A binder for this site on a gammaproteobacterial DUF3630 family protein has a mixed surface to match. Isoleucines and prolines lie among serines, an arginine and backbone polar groups, and covering the greasy parts risks stripping water from polar neighbours that then need new partners. The binder here is a 124-residue nanobody.

Target sequence: MNRIRNLTGNIHTAANGQKTYDVFYASSGLIPVIGRLLQQQFGFSPQSTPAIGLDEIVIEIEKDGIKLSLGWDIWSGAYVLSFCEEGSQWVAHIAQFLDDEFSKSIYQQYVST

Starting nanobody: QVQLVESGGGSVQAGGSLRLSCAASGSTISDHTMAWFRQAPGKGREGVAVINLYSIYADAVKGRFTISQDNAKNTLYLQMNSLKPEDTAMYYCAAAEPFLDLDKVFNKGSYDYWGQGTQVTVSS

Predicted structure:
């Protein structure tokens, strides 16, 4: 069943008024995948000690002073969230890149059941 | 075909320190969930520390052990401080392909590649 679905994300405006890219139904293993992809493609790097709980991961990533939140929780799936307008422009670029990347079947294993 | 080779084990008095190394070949370690496991005589193999984008530790070693990677050398490390006799075990490096979910990171069955181990002996 999950073997025929690709991960798909949606970009929308979060409560802080900035853009977020959300991948619903993603499992927590997708977070290091996204982190690695954004580092390789765009140069975002982990900033600080992540907050890790039973039902969530929250990691700040940064490029040239622009900070984004890379996170996962059991309710929302995976997300890349901006805190400012320049970061929201980055989220738009990230969303296009990840939508294309996640069409590959190798990522199907990260669809939550 | 990932190959993992551990080194740095040895004998040390309680309270001492050791640094284990795991040299990897055949794949880039930053593309894996990497871990250290250990097995004391007559006991099961148990998870010690895990690293990918983040690091997680077994409760027994929190604050004493630090897992890290050197991507230029493709090498995983375990810095072990304040060693106790109960840390005596064969220590194994492990890699998973692909990255693991949080609830799988300490599950030895989730890891695809294993080193042969390096012995750590802590005397009182």
């Amino acid at each position: 069943m999950n073997r025929i679905r690709n991960l798909t994300g949606n970009i929308h405006t979060a409560a802080n008024g900035q853009k977020t890219y959300d991948v619903f139904y993603a499992s927590s293993g997708l977070i290091p995948v996204i982190g690695r992809l954004l580092q390789q493609q765009f140069g975002f790097s982990p900033q600080s000690t992540p907050a890790i709980g039973l039902d969530e991961i929250v990691i700040e990533i940064e490029k040239d002073g622009i900070k984004l939140s890379l996170g996962w929780d059991i309710w929302s799936g995976a997300y890349v969230l901006s805190f400012c307008e320049e970061g929201s422009q980055w989220v738009a670029h990230i969303a296009q890149f990840l939508d294309d990347e996640f069409s590959k079947s190798i990522y199907q294993q990260y669809v939550s059941t | 075909q990932v190959q993992l080779v551990e080194s740095g084990g040895g004998s040390v008095q309680a309270g001492g320190s050791l640094r284990l190394s795991c040299a990897a070949s055949g794949s880039t370690i930053s593309d894996h969930t990497m871990a250290w496991f250990r097995q004391a005589p007559g006991k099961g193999r148990e998870g010690v520390a895990v690293i990918n984008l983040y690091s997680i530790y077994a409760d027994a070693v929190k604050g004493r052990f630090t897992i890290s990677q050197d991507n230029a050398k493709n090498t995983l490390y375990l810095q072990m401080n304040s060693l106790k006799p109960e840390d005596t075990a064969m220590y194994y490096c492990a890699a998973a392909e692909p990255f693991l979910d949080l609830d799988k990171v300490f599950n030895k069955g989730s890891y695809d590649y294993w080193g042969q181990g390096t012995q750590v002996t802590v005397s009182s």

All structures and binding changes come from computational prediction, and none is measured. Numbering is sequential along each chain and follows no antibody scheme.

In the starting model, the binder's CDR1 meets target Arg36 through Ser30 and Asp31. CDR2 lays Leu53, Tyr54 and Ile56 across a hydrophobic patch formed by the target's Pro32 helix and nearby strands and loops. CDR3 runs from Pro98 and Phe99, beside target Tyr110, to Asp101 and Leu102, near target Ser28.

The predicted binding outcome for Phe99Leu/Asp101Ser/Leu102Gly, compared with the starting design, is a large loss. The edits remove a ring lying against target Pro32 and Val33, a carboxylate hydrogen-bonded to target Ser27 and Gly29, and a side chain covering target Ile52 and Ile57. The variant cannot be placed reliably, so its own contacts are unknown.

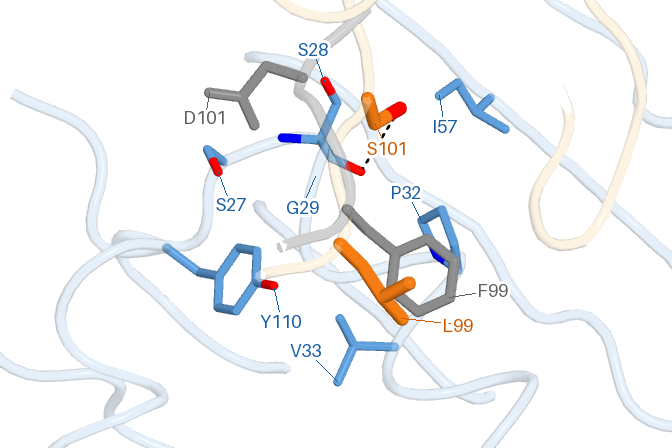
Phe99Leu and Asp101Ser near target Ser27, Pro32, Val33 and Tyr110, with old side chains in gray, new ones in orange and target residues in blue. Here and below, any dashes link polar atoms that lie close in one sampled model; only those that persist from model to model count as bonds in the text.

As far as predicted binding goes, Tyr54Trp/Ile56Leu/Asp101Ser is strongly detrimental. Binder Tyr54 originally rests on target Pro50, Ile52 and Ile57, and binder Ile56 shares Ile52. Reshaping that hydrophobic contact while removing the carboxylate leaves no dependable model of the complex, and the effects cannot be separated.

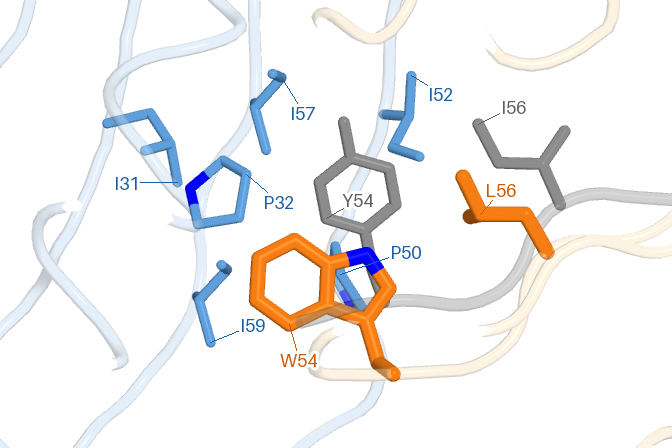
Tyr54Trp and Ile56Leu beside target Pro50, Ile52, Ile57 and Ile59.

Relative to the starting design, Ser55Met/Asp101Ser makes the modelled interaction much weaker. Binder position 55 only grazes target Ile52 with either residue. Ser101 loses the hydrogen bonds that aspartate makes to target Ser27 and the Gly29 backbone, and binder Ser30 loses its bond to target Arg36. A carboxylate suits the free backbone NH groups at the start of a helix, so its removal is the likelier cause.

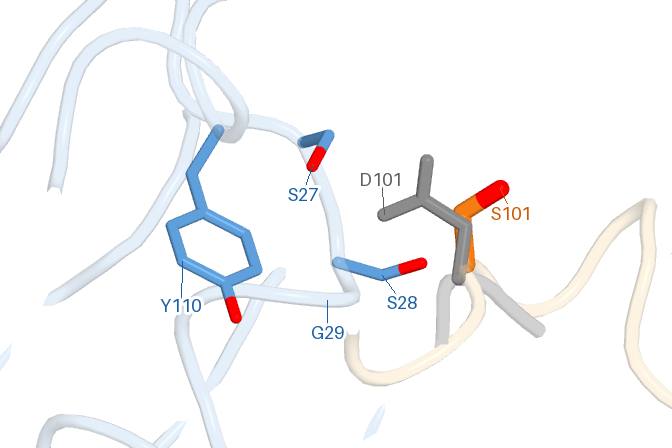
Asp101Ser next to target Ser27, Ser28 and Gly29.

For Tyr54Val/Asp101Leu, the computed outcome against the starting design is a large loss. No trustworthy binding arrangement emerges. Valine is plausibly too short to span target Pro50, Ile52 and Ile57 as tyrosine does, and a leucine side chain cannot accept the hydrogen bonds that aspartate does.

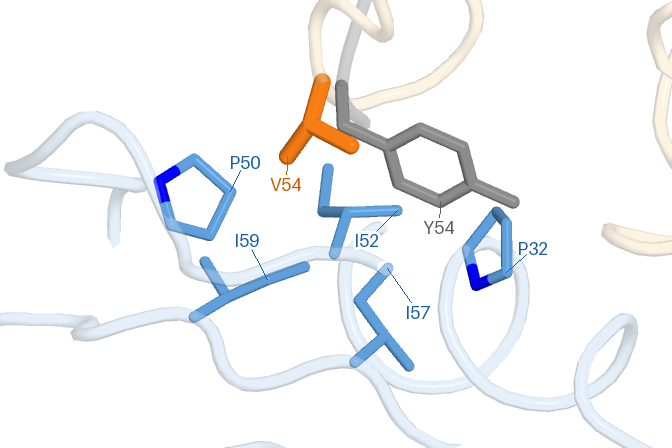
Tyr54Val with target Pro50, Ile52 and Ile57.

In terms of expected binding, Ser30Gly/Leu100Ile is very detrimental. Gly30 still hydrogen-bonds to target Arg36, using its backbone, while binder position 100 only brushes target Gly29 before and after. Binder Tyr54 even gains contact with target Pro32. These contacts do not explain the loss.

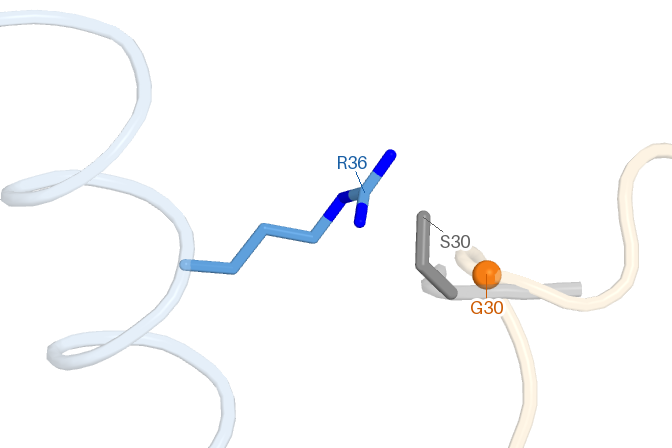
Ser30Gly beside target Arg36.

Compared with the starting design, Asp31Glu/Phe99Trp makes predicted binding much weaker. Both edits keep the chemical class but add size, one at the salt bridge to target Arg36 and the other against target Pro32 and Val33. Either could upset a close fit, though the variant's placement is too uncertain to tell.

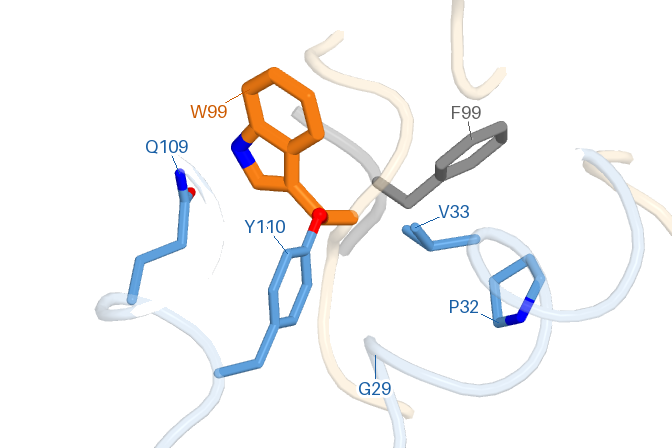
Phe99Trp among target Pro32, Val33, Gln109 and Tyr110.

The modelled outcome for Leu53Tyr/Pro98Leu, set against the starting design, is a gain. Tyr53 keeps leucine's contacts with target Pro32, Gly35, Pro46 and Ile59 but gives up Ile31. Leu98 holds target Gln109 and leaves Tyr110, and binder Ser30 gains a backbone hydrogen bond to target Arg36. A flat ring may suit a surface of glycine and prolines, although the contacts offer no clear explanation. Both edits are carried forward.

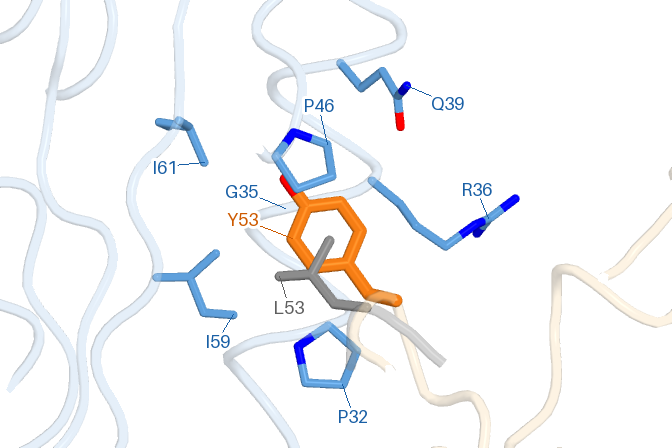
Leu53Tyr with target Pro32, Gly35, Pro46 and Ile59.

As far as predicted binding goes, adding Ser30Gly/Glu97Arg/Leu102Phe is beneficial. Phe102 keeps the backbone hydrogen bond to target Ser28 and the contacts with Ile52 and Ile57, and now also lies against target Ser28, Asp55, Glu56 and Trp72. Binder Asp101 gains hydrogen bonds to target Ser28. Gly30 preserves the bond to target Arg36, and binder position 97 has no lasting contact either way. Fuller packing by the ring is the likeliest reason, though it is not tested alone. All three edits join the best design so far.

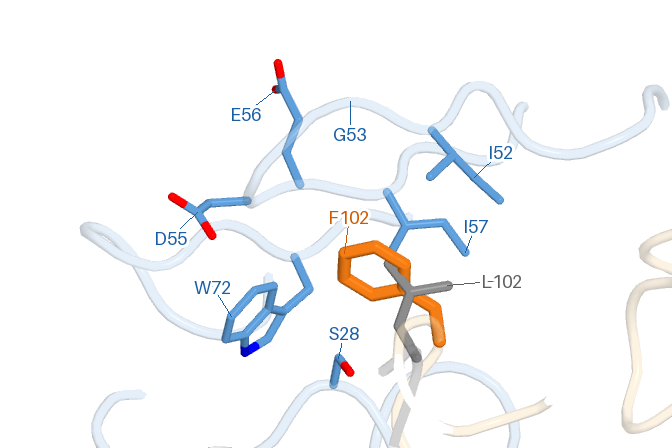
Leu102Phe among target Ser28, Ile52, Asp55, Glu56, Ile57 and Trp72.

Relative to the best design so far, Tyr54Phe/Leu98Ile makes the computed interaction weaker. Phe54 adds contacts with target Ile31 and Pro32, and Ile98 reaches target Tyr110. However, binder Tyr53 loses target Ile59, and binder Asp101 loses its bond to the target Ser28 side chain. The local additions may come at the expense of better contacts nearby.

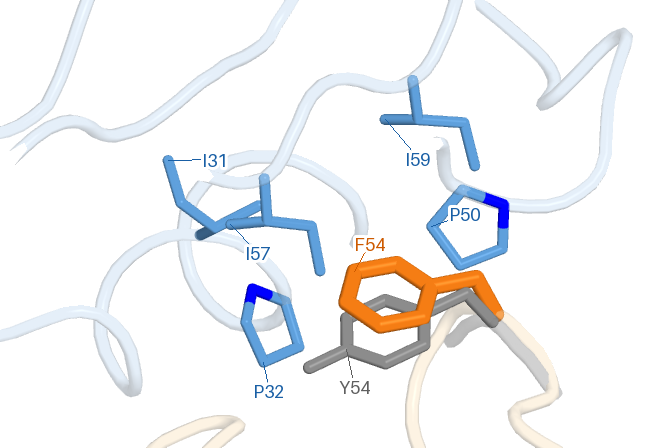
Tyr54Phe beside target Ile31, Pro32, Pro50, Ile57 and Ile59.

The predicted outcome for Leu100Gln/Asp101Ala/Phe102Asn, against the best design so far, is a large loss. Ala101 cannot make the side-chain hydrogen bonds to target Ser27, Ser28 and Gly29, and the packing of Asn102 shrinks to target Ile52 and Ile57. Binder Phe99 also parts from target Tyr110, while Gln100 stays peripheral. CDR3 appears to lose polar and hydrophobic anchors together.

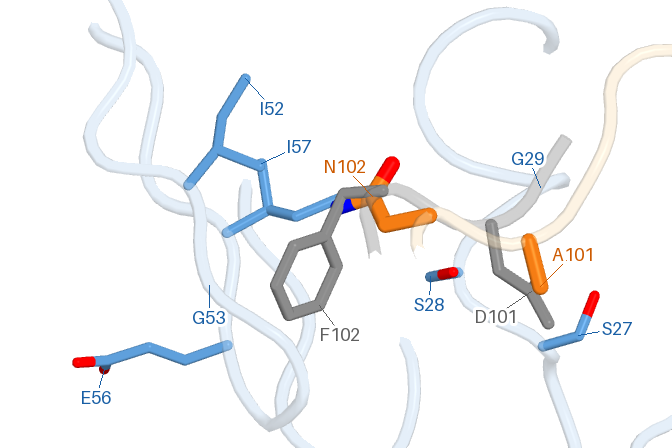
Phe102Asn and Asp101Ala near target Ser27, Ser28, Gly29, Ile52 and Ile57.

For modelled binding, Tyr53Asp/Ser55Gln/Phe99Leu is strongly detrimental. In the best design so far, Tyr53 covers a largely nonpolar patch including target Pro46, Ile59 and Ile61, Phe99 spans target Pro32 and Tyr110, and Ser55 skims target Pro50. The variant has no reliable docking geometry, but burying a charge and removing both rings would plausibly be costly.

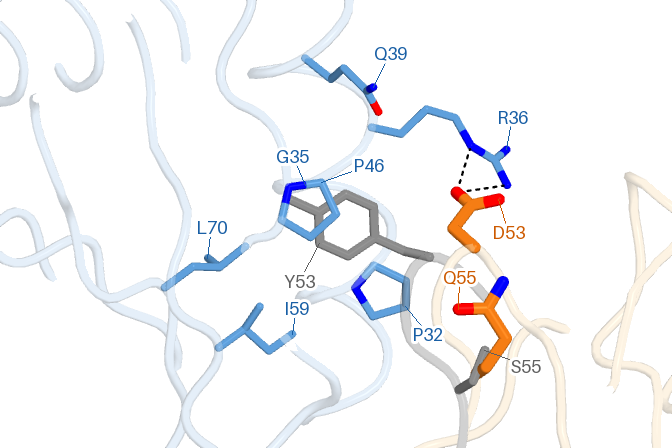
Tyr53Asp and Ser55Gln with target Pro32, Gly35, Arg36, Pro46 and Ile59.

Compared with the best design so far, Asn52Asp/Leu98Gly makes the expected interaction weaker. Asp52 touches target Pro32 as asparagine does, whereas Gly98 retains only glancing contact with target Gln109 and Tyr110. The cost may come from a charge beside a nonpolar ring, lost leucine packing or a floppier CDR3.

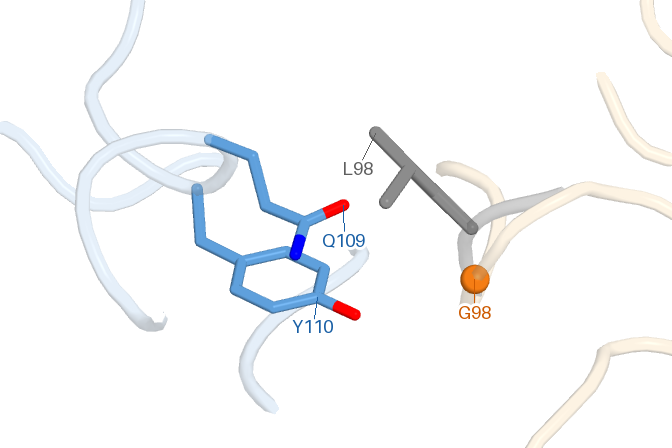
Leu98Gly next to target Gln109 and Tyr110.

For Tyr54Trp/Phe99Pro, the computed outcome against the best design so far is a large loss. Proline has no backbone NH, and Pro99 loses the hydrogen bond to target Tyr110 along with contacts to target Pro32, Val33 and Arg36. Trp54 adds target Ile31 and Pro32. Target Arg36 trades its links to binder Gly30 and Asp31 for a bond to binder Asn52, suggesting a disturbance well beyond the edited positions.

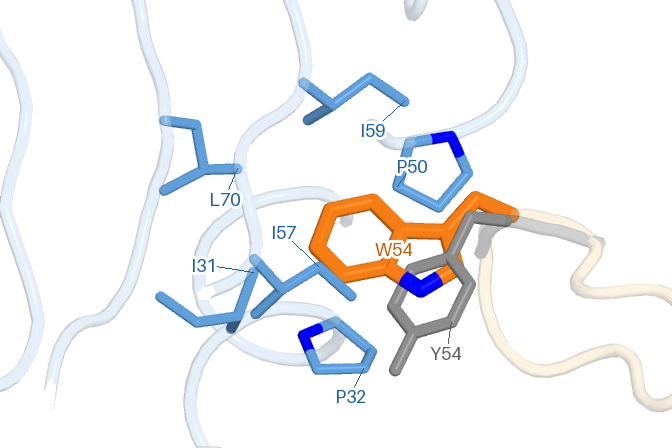
Tyr54Trp among target Ile31, Pro32, Pro50, Ile57 and Ile59.

As far as predicted binding goes, Leu98Asn/Phe102Lys is very detrimental. Asn98 still meets target Gln109. Lys102 gains hydrogen bonds to the backbone of target Gly53 and Leu54, but of the ring's packing partners it keeps only Ile57. The new bonds probably cannot repay the lost packing and the cost of desolvating a charge.

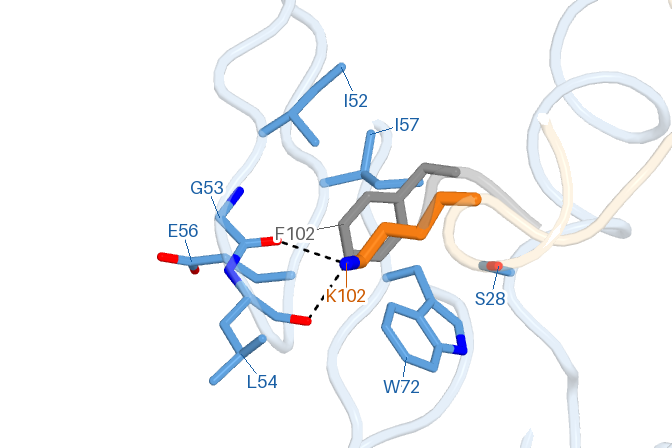
Phe102Lys with target Gly53, Leu54, Ile57 and Trp72.

Relative to the best design so far, Tyr53Gln/Phe99Tyr/Phe102Gln makes the modelled interaction much weaker. Flexible amides replace the rings facing target Ile59 and Trp72, and the ring beside target Val33 gains a hydroxyl. Lost hydrophobic burial is a reasonable guess, since the prediction leaves the variant's position unresolved.

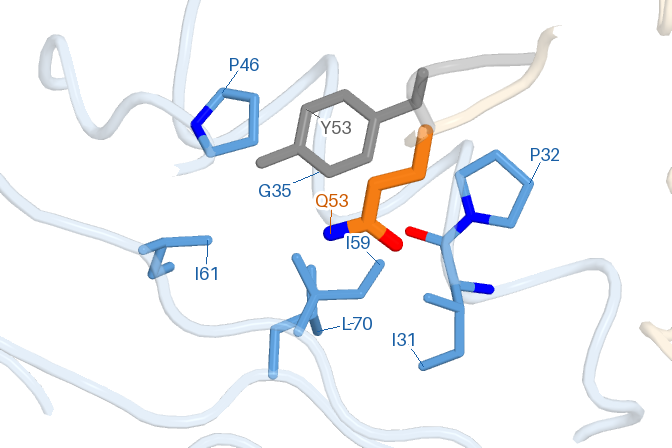
Tyr53Gln, with the variant laid onto the earlier design's pose, near target Pro32, Pro46, Ile59 and Ile61.

The expected outcome for Gly30Trp/Tyr54Arg, compared with the best design so far, is a large loss. Trp30 adds packing against target Arg36 and Gln39, while Arg54 leaves target Ile57 and reaches Pro46 and the Ser48 backbone. Meanwhile binder Asp31 loses its salt bridge to target Arg36, and binder Phe99 its packing with target Tyr110. The bulky newcomers may displace more useful interactions than they supply.

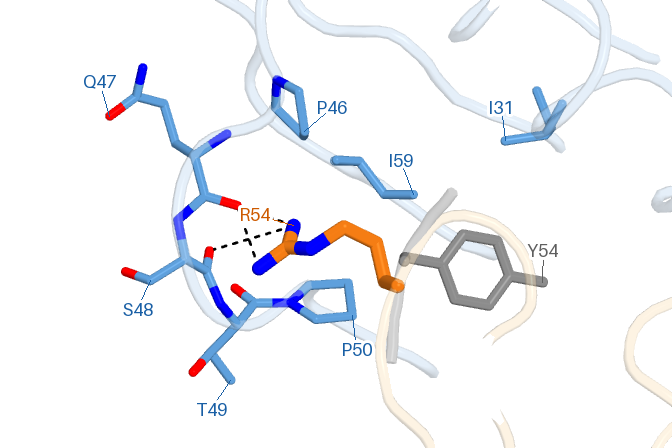
Tyr54Arg beside target Pro46, Ser48, Pro50 and Ile59.

In terms of computed binding, Asn52Ser/Tyr53Phe is beneficial. Ser52 maintains contact with target Pro32. Phe53 keeps target Pro32, Gly35, Pro46, Ile59 and Ile61, gives up Arg36 and reaches Leu70, and binder Leu98 picks up target Tyr110. Without its hydroxyl the ring may settle deeper among nonpolar residues, perhaps helped by its smaller neighbour. Both edits are kept.

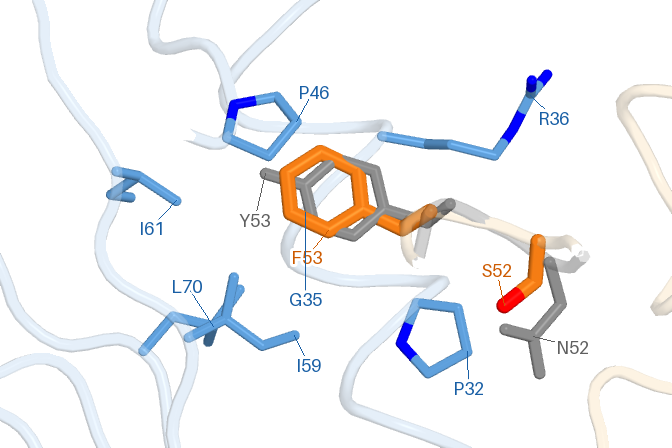
Tyr53Phe and Asn52Ser with target Pro32, Pro46, Ile59, Ile61 and Leu70.

The best design overall carries Ser30Gly/Asn52Ser/Leu53Phe/Glu97Arg/Pro98Leu/Leu102Phe. It is predicted to bind far better than the starting nanobody, and its interface is modelled with confidence.

Final sequence: QVQLVESGGGSVQAGGSLRLSCAASGSTIGDHTMAWFRQAPGKGREGVAVISFYSIYADAVKGRFTISQDNAKNTLYLQMNSLKPEDTAMYYCAAARLFLDFDKVFNKGSYDYWGQGTQVTVSS

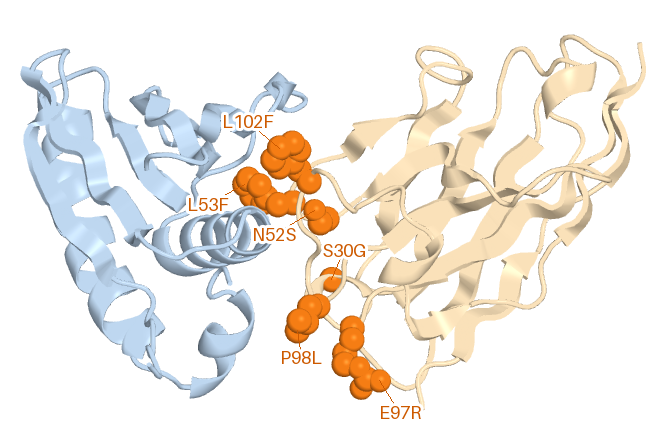
The whole final complex, with the target in pale blue, the binder in pale orange and side chains that differ from the start as orange spheres.

The predictions favor aromatic rings on this target's hydrophobic patches, with acidic side chains at its polar spots. Because every variant combines edits, each preference is an inference. Phenylalanine is favored at binder position 53, between target Pro32, Ile59 and Leu70, and at position 102, against target Ile52, Ile57 and Trp72. Binder Tyr54 and Phe99 are best retained, since even variants with other aromatics there lose ground. The polar anchors are binder Asp101, bonded to target Ser27 through Gly29, and binder Asp31, which holds target Arg36 together with the backbone of position 30. Serine at binder position 52 and leucine at 98 fit alongside.

The predictions disfavor removing the Asp101 carboxylate, putting charged or amide side chains at binder positions 53 and 102, placing proline at 99, and adding bulk that wins new contacts at the price of the salt bridge to target Arg36.